Designing a minibinder for a Rieske domain

The target is a Rieske 2Fe-2S domain-containing protein from Rhodocyclales.

Target sequence: MNTPLDLASLAVGDKPLIAYPFDPATRTVRDGSRLNRVLLIRLDPAGFDERTRARAAEGVLAYSAVCTHQGCDVTEYNPTENVLFCFCHFSKFQPAHGGEVVGGPAPRNLPLLPLRLEGGQLVVADTFTSRPGATL

Starting design: GPAGAPPQPGTPSLRALDKTARVYSAAQLRRAEAMYRRLERLRRTDRRAYERYRREFFRFMAQ

Co-folded model of the target and the binder:
Amino acid sequence: MNTPLDLASLAVGDKPLIAYPFDPATRTVRDGSRLNRVLLIRLDPAGFDERTRARAAEGVLAYSAVCTHQGCDVTEYNPTENVLFCFCHFSKFQPAHGGEVVGGPAPRNLPLLPLRLEGGQLVVADTFTSRPGATL
Amino acid sequence: GPAGAPPQPGTPSLRALDKTARVYSAAQLRRAEAMYRRLERLRRTDRRAYERYRREFFRFMAQ
């Protein structure tokens, strides 16, 4: 649970993982707010748009796991259409294109948490691209 | 830094949960979406049928 993820933890085609950021200075997992919850997915970066590729680490992307519609969990994945979705209202997001909404009532894209590698370890490179959570 | 160096102090990393995403085939996604659309229609038109079908939908989603 408290071990840092590395690139070997997630292969292209594996089921996406659910995770939280970890602060090494305080040795704390940022699970005090559900809004910090992310989904990690590894895809072939040849299919990414430019901004998505710039925020990926060797094809690994982190997206907020909280739907922008009403805040349901985004924990469902269909590899054929390459969409993440939640079953509450079937908002669909395209992970290869910055979490773009491609179906359902979500009013904005799924926020992306930029990643990079340091010493083979997945680390957070920047804050979320937009505010996680339901649209108020 | 270089590939062999540890992360800089304070750089956040990630911790995985026991939980993974549920993966759907194209057919499973189409079926789930169709069931959801039927639920939405029933919610507006027939409360008793909605309650029966809602249980079926949750059973399918729990697979």

This 63-residue minibinder begins with a proline-rich loop, followed by a strand that pairs with the target's strand around Ile18 and Tyr20. Binder Arg22 and Tyr24 make backbone hydrogen bonds near target Tyr77, and two helices rest against a patch that includes target Phe85, Phe87 and Phe90.

All structures and binding outcomes here are computed rather than measured. Each round is compared with the parent, the best design so far. Changes always refer to the binder.

1. Q: Pro12 touches target Arg30 and Val124, Ala21 sits against target Pro16 and Thr75, and Ala26 meets target Thr80. Is Pro12Tyr/Ala21Glu/Ala26Ser predicted to be good or bad for binding? A: Very bad. No reliable pose emerges. A charged glutamate may fit poorly where alanine sat, but the three changes cannot be separated.

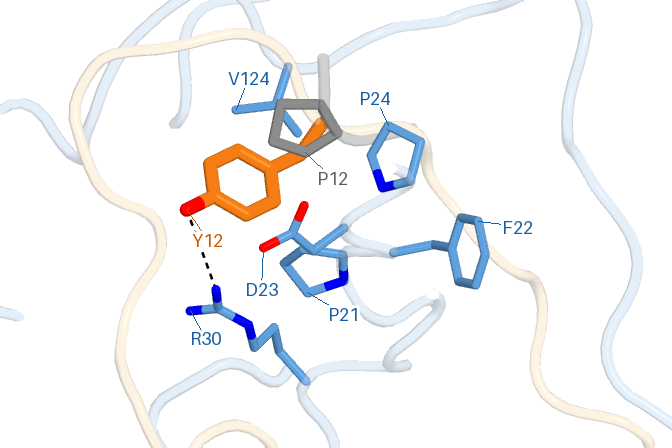
Pro12Tyr near target Arg30 and Val124, with the old side chain gray, the new one orange and target residues blue. In every panel, a dashed line is a polar contact in that particular model; the discussion ignores those that don't recur across predictions.

2. Q: Arg15 lies against target residues including Pro4 and Phe22, while Glu33 forms a salt bridge with target Lys92. Would Arg15Ala/Glu33Asp give a stronger or weaker predicted binder? A: Much weaker. The binder finds no convincing placement. Both side chains get shorter, which could cost packing and strain the salt bridge.

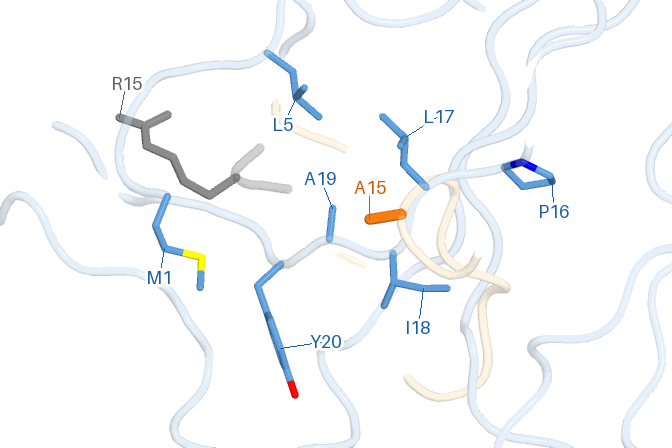
Arg15Ala laid onto the parent's pose, near target Leu5, Ile18 and Tyr20.

3. Q: Besides Arg15 on the strand, the binder has Tyr36 against target His89 and Phe90, and Phe57 against the same Phe90. Characterise the predicted outcome of Arg15Ala/Tyr36Leu/Phe57Gly. A: Severely impaired binding. The pose is again uncertain. Losing two rings probably weakens the helices' grip, and glycine tends to destabilise helices, though Arg15Ala may contribute too.

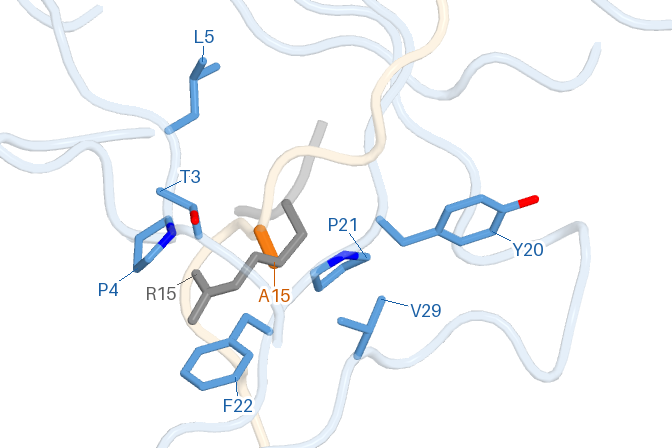
Arg15Ala near target Pro4, Phe22 and Val29.

4. Q: Ser13 makes a backbone bond to target Phe22, Leu29 contacts target Asn78, Phe85 and Phe90, and Tyr36 meets target His89 and Phe90. What is the expected outcome of Ser13Ile/Leu29Met/Tyr36Phe? A: Probably improved binding. Met29 and Phe36 keep their predecessors' partners, but the pose shifts. Ile13 touches target Leu115 and makes backbone bonds to target Leu5 and Leu122, while the binder's tip reaches target Arg30, Asp31 and Gly32. A greasy side chain plausibly suits these leucines, though its share of the gain is unknown. All three changes carry forward.

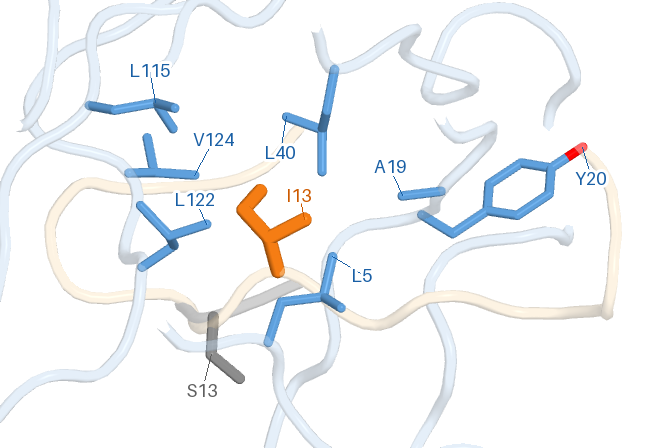
Ser13Ile among target Leu5, Leu115 and Leu122.

5. Q: Pro12 now rests on target Phe22 and Pro24, and Leu14 on target Asn2, Thr3, Pro4 and Phe22. Good or bad for predicted binding: Pro12His/Leu14Ser? A: Good. His12 hydrogen-bonds to target Gln121 and adds packing on target Pro4 and Val123. Ser14 touches less but preserves the backbone bond to target Tyr20. Histidine's polar ring may more than repay the lost leucine contacts. Both changes join the parent.

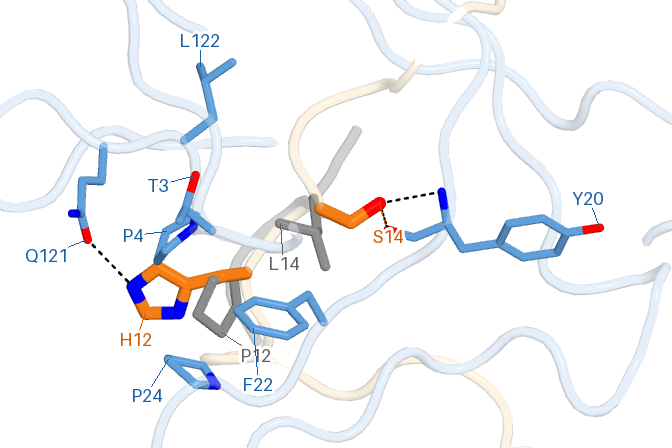
Pro12His and Leu14Ser near target Tyr20, Phe22 and Gln121.

6. Q: Gly4 grazes target Gly32, Ser33 and Asn36, Pro6's backbone bonds to target Arg30, and Phe57 contacts target Phe87 and Phe90. With Gly4Met/Pro6Met/Phe57Asp, is the binder modelled as stronger or weaker? A: Far weaker. Met4 touches target Gly32 and Met6 reaches target Phe128 and Pro132, but Asp57 has no lasting contact. Replacing a ring with a charge beside two phenylalanines is the likeliest cost.

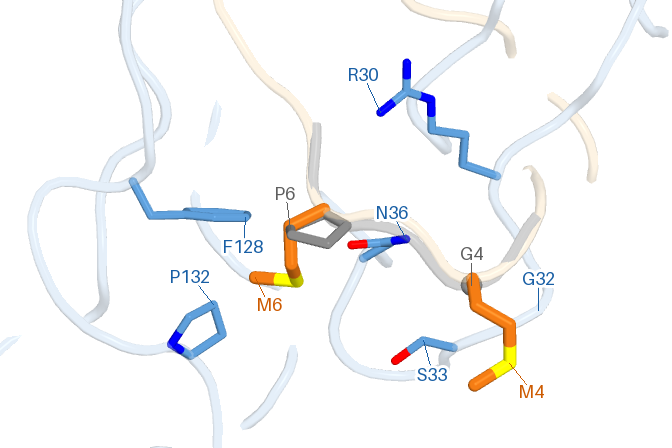
Gly4Met and Pro6Met near target Gly32, Phe128 and Pro132.

7. Q: In this parent, Arg15 makes only a backbone bond to target Thr3, while Phe57 leans on target Phe87 and Phe90. How would you characterise the computed outcome of Arg15Phe/Phe57Tyr? A: Improved binding. Phe15 settles among target Leu5, Leu7, Ala19, Pro21, Val38, Leu40 and Leu122, a nonpolar pocket that should suit a ring better than a charge. Tyr57 gives up target Phe90 but stays on Phe87 and hydrogen-bonds to its backbone. Either change could help, and both are kept.

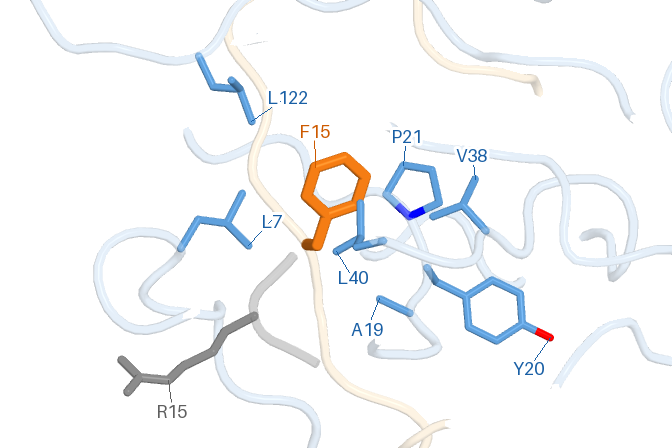
Arg15Phe near target Leu7, Val38 and Leu40, with the old binder laid onto the new pose.

8. Q: Ile13 contacts target Pro21, Leu122, Val123 and Val124, next to the pocket holding Phe15. What outcome is expected from Ile13Ser/Phe15His? A: Probably diminished binding. Ser13 adds a hydrogen bond to target Leu122 but loses its other packing partners. His15 leaves the pocket for target Asn2, Thr3, Pro4 and Phe22. The new polar bonds apparently cannot replace the hydrophobic burial.

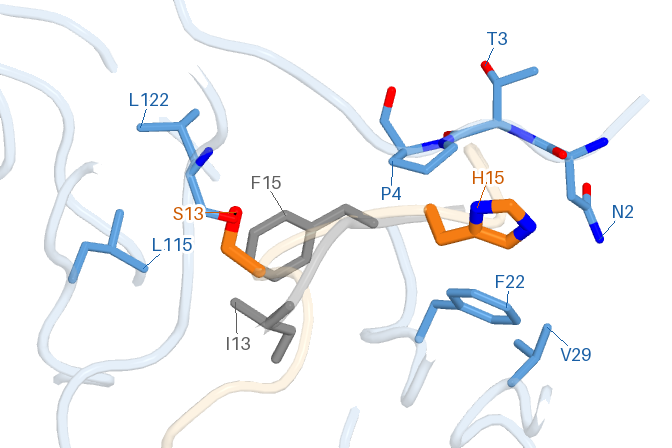
Ile13Ser and Phe15His near target Pro4, Phe22 and Leu122.

9. Q: Arg22 makes backbone bonds to target Thr75 and Tyr77, and Tyr57 holds target Phe87. Is Arg22Gln/Tyr57Ala predicted to be good or bad? A: Bad. Gln22 keeps both bonds, but Ala57 loses steady contact and neighbouring Phe58 slips off target Cys88. That points toward the missing tyrosine as the cause.

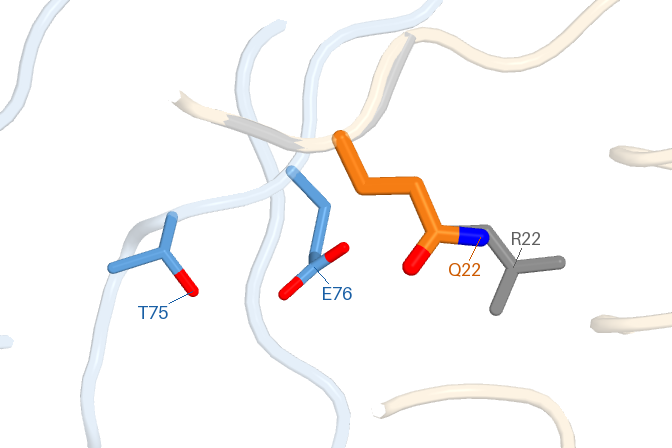
Arg22Gln beside target Thr75 and Glu76.

10. Q: Ala5's backbone bonds to target Arg30 and Asn36, and Ser14 pairs with target Phe22. Would Ala5Gln/Ser14Arg make a stronger or weaker predicted binder? A: Neither; it is comparable to the parent, which stays. The backbone bonds at both positions survive, and Arg14 adds contact with target Pro4 and Pro24. These positions seem to work mainly through their backbones.

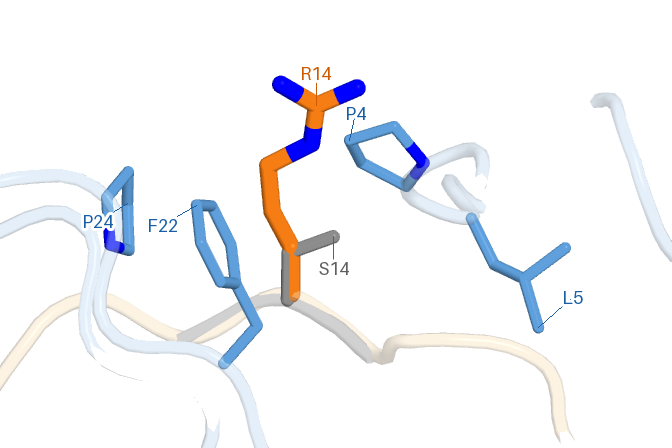
Ser14Arg near target Pro4, Phe22 and Pro24.

11. Q: Phe15 fills its pocket, and Met29 spans target Asn78, Phe85 and Phe90. Characterise the modelled outcome of Phe15Ile/Met29Ile. A: Impaired binding. Ile15 touches only target Leu5, and Ile29 loses target Phe90. Both remain hydrophobic, so reach and shape probably matter as well.

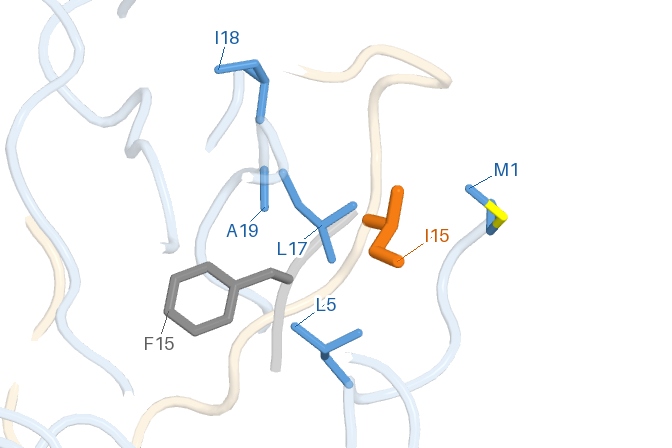
Phe15Ile near target Leu5 and Ala19, with the old binder laid onto the new pose.

12. Q: Ala5 bonds to target Arg30 and Asn36. Lys19 pairs with target Ile18, close to the like charge of target Arg37, and Phe58 contacts target Phe87 and Cys88. What is expected of Ala5Glu/Lys19Pro/Phe58Lys? A: Probably much diminished binding. Glu5 keeps its bonds, but Pro19 and Lys58 both disengage, and Ala21 loses target Pro16. Proline lacks a backbone NH and may break the strand pairing, while lysine is a poor substitute for a packed ring.

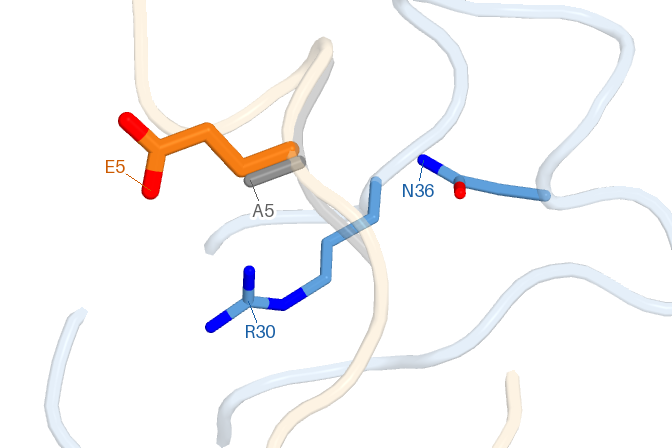
Ala5Glu beside target Arg30 and Asn36.

13. Q: Phe15 sits in the target's Leu5 pocket, while Tyr24 lies on target Glu76 and Phe85 and hydrogen-bonds to the glutamate. Good or bad for predicted binding: Phe15Val/Tyr24Phe? A: Bad. Val15 reaches only target Leu5. Phe24 keeps its packing but, with no hydroxyl, loses the hydrogen bond. Either loss could explain the decline.

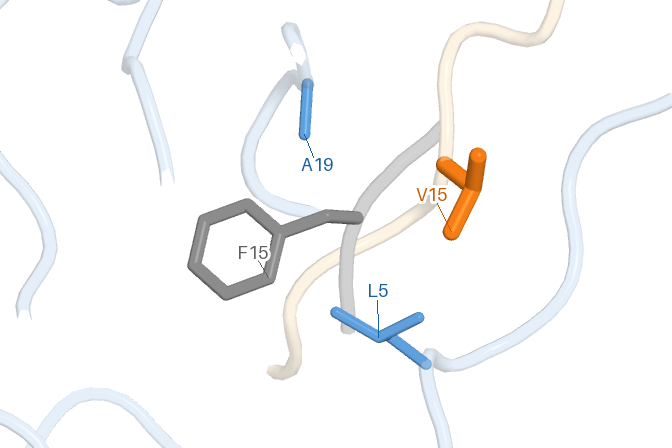
Phe15Val near target Leu5 and Ala19, with the old binder laid onto the new pose.

14. Q: Val23 nestles against target Lys15, Tyr77 and Pro79, and Met61 touches target Phe87. Is Val23Phe/Met61Val computed to bind more strongly or more weakly? A: Much more weakly. Val61 still touches target Phe87, but Phe23 moves to target Pro16 and Ile18, and Lys19 loses its strand pairing. The ring may be too large for valine's spot.

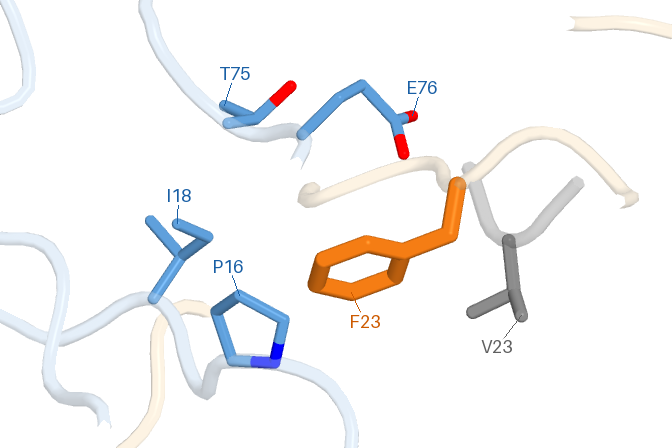
Val23Phe near target Pro16 and Ile18, with the old binder laid onto the new pose.

15. Q: Ala21 packs against target Pro16 and bonds to its backbone, while Ala32 faces target Phe90. Characterise the predicted outcome of Ala21Gln/Ala32Trp. A: Severely impaired binding. Gln21 shifts to target Ile18, Trp32 shifts to target Phe87, and Lys19 comes unpaired. One or both sites probably lack room for a large side chain.

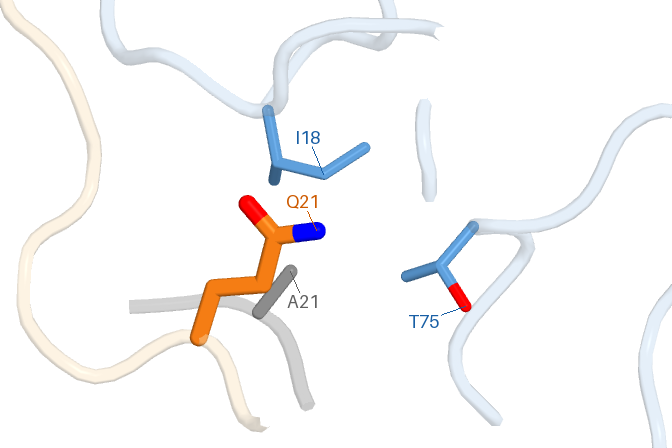
Ala21Gln near target Ile18 and Thr75, with the old binder laid onto the new pose.

16. Q: Ser14 lies along target Phe22, and Met29 contacts target Asn78, Phe85 and Phe90. What is the expected outcome of Ser14Tyr/Met29Gln? A: Probably diminished binding. Tyr14 adds target Pro24. Gln29 gains a hydrogen bond to target Asn78 but loses Phe90, as isoleucine did. Since position 14 accepted bulky arginine earlier, suspicion falls more on the glutamine.

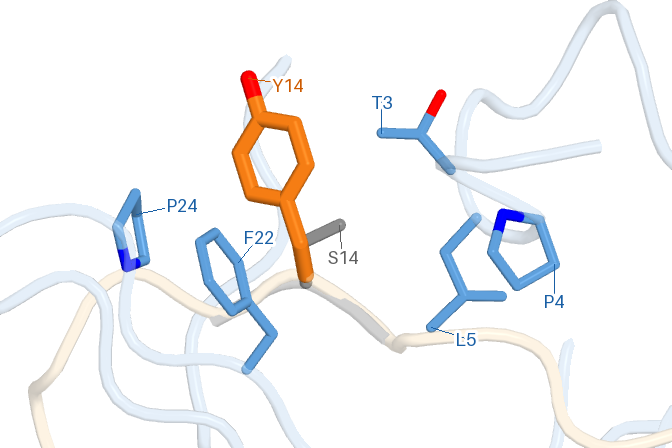
Ser14Tyr near target Phe22 and Pro24.

17. Q: Ala3 makes backbone bonds to target Asp31 and Gly32, Pro6 makes one to target Arg30, and Met61 rests on target Phe87. Is Ala3His/Pro6Glu/Met61Trp predicted to be good or bad? A: Bad. Those interactions all remain, while His3 adds target Thr28 and Val29, and Glu6 adds target Phe128. The contacts do not explain the decline.

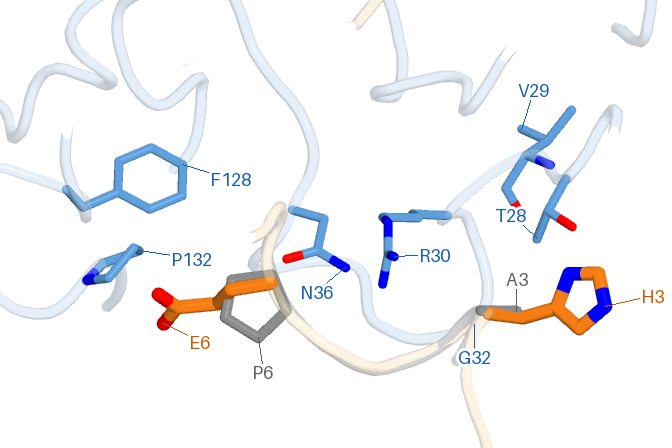
Ala3His and Pro6Glu near target Thr28, Arg30 and Phe128.

The best design is the one from round 7. It combines Pro12His/Ser13Ile/Leu14Ser/Arg15Phe/Leu29Met/Tyr36Phe/Phe57Tyr, has a confidently modelled interface and is predicted to bind far better than the start.

Final design: GPAGAPPQPGTHISFALDKTARVYSAAQMRRAEAMFRRLERLRRTDRRAYERYRREYFRFMAQ

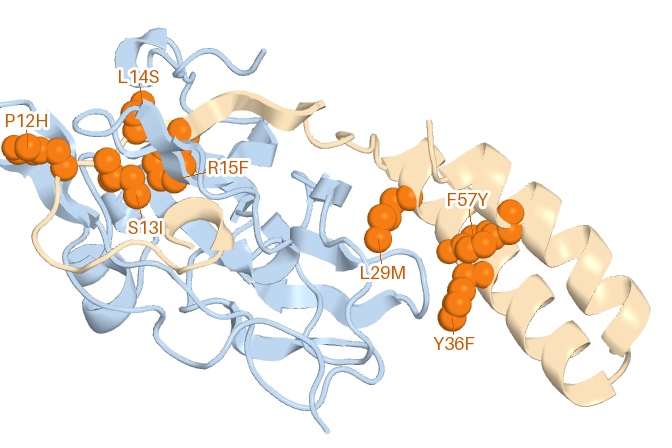
The final complex, with the target pale blue, the binder pale orange and side chains that differ from the start as orange spheres.

So what does this target want? No change was tested alone, so the lessons are inferences. Along the binder's strand and the loop before it, the predictions favor hydrophobic anchors: phenylalanine at 15 in the pocket lined by the target's Leu5, Val38 and Leu40, and isoleucine at 13 beside it. His12 offers a hydrogen bond to target Gln121, while positions 5 and 14 look more forgiving.

Further along, they favor intact backbone pairing at binder position 19, compact side chains at 21 and 23, and Tyr24 bonding to target Glu76. On the helices, they favor Met29, Ala32 and Phe36 against target Phe90, Glu33 paired with target Lys92, and aromatic rings at 57 and 58 against target Phe87.

The predictions argue against smaller or polar replacements for Phe15, proline in the paired strand, bulk at 21, 23 or 32, and stripping the rings from 57 or 58. Extra contacts around the edges do not by themselves bring stronger predicted binding.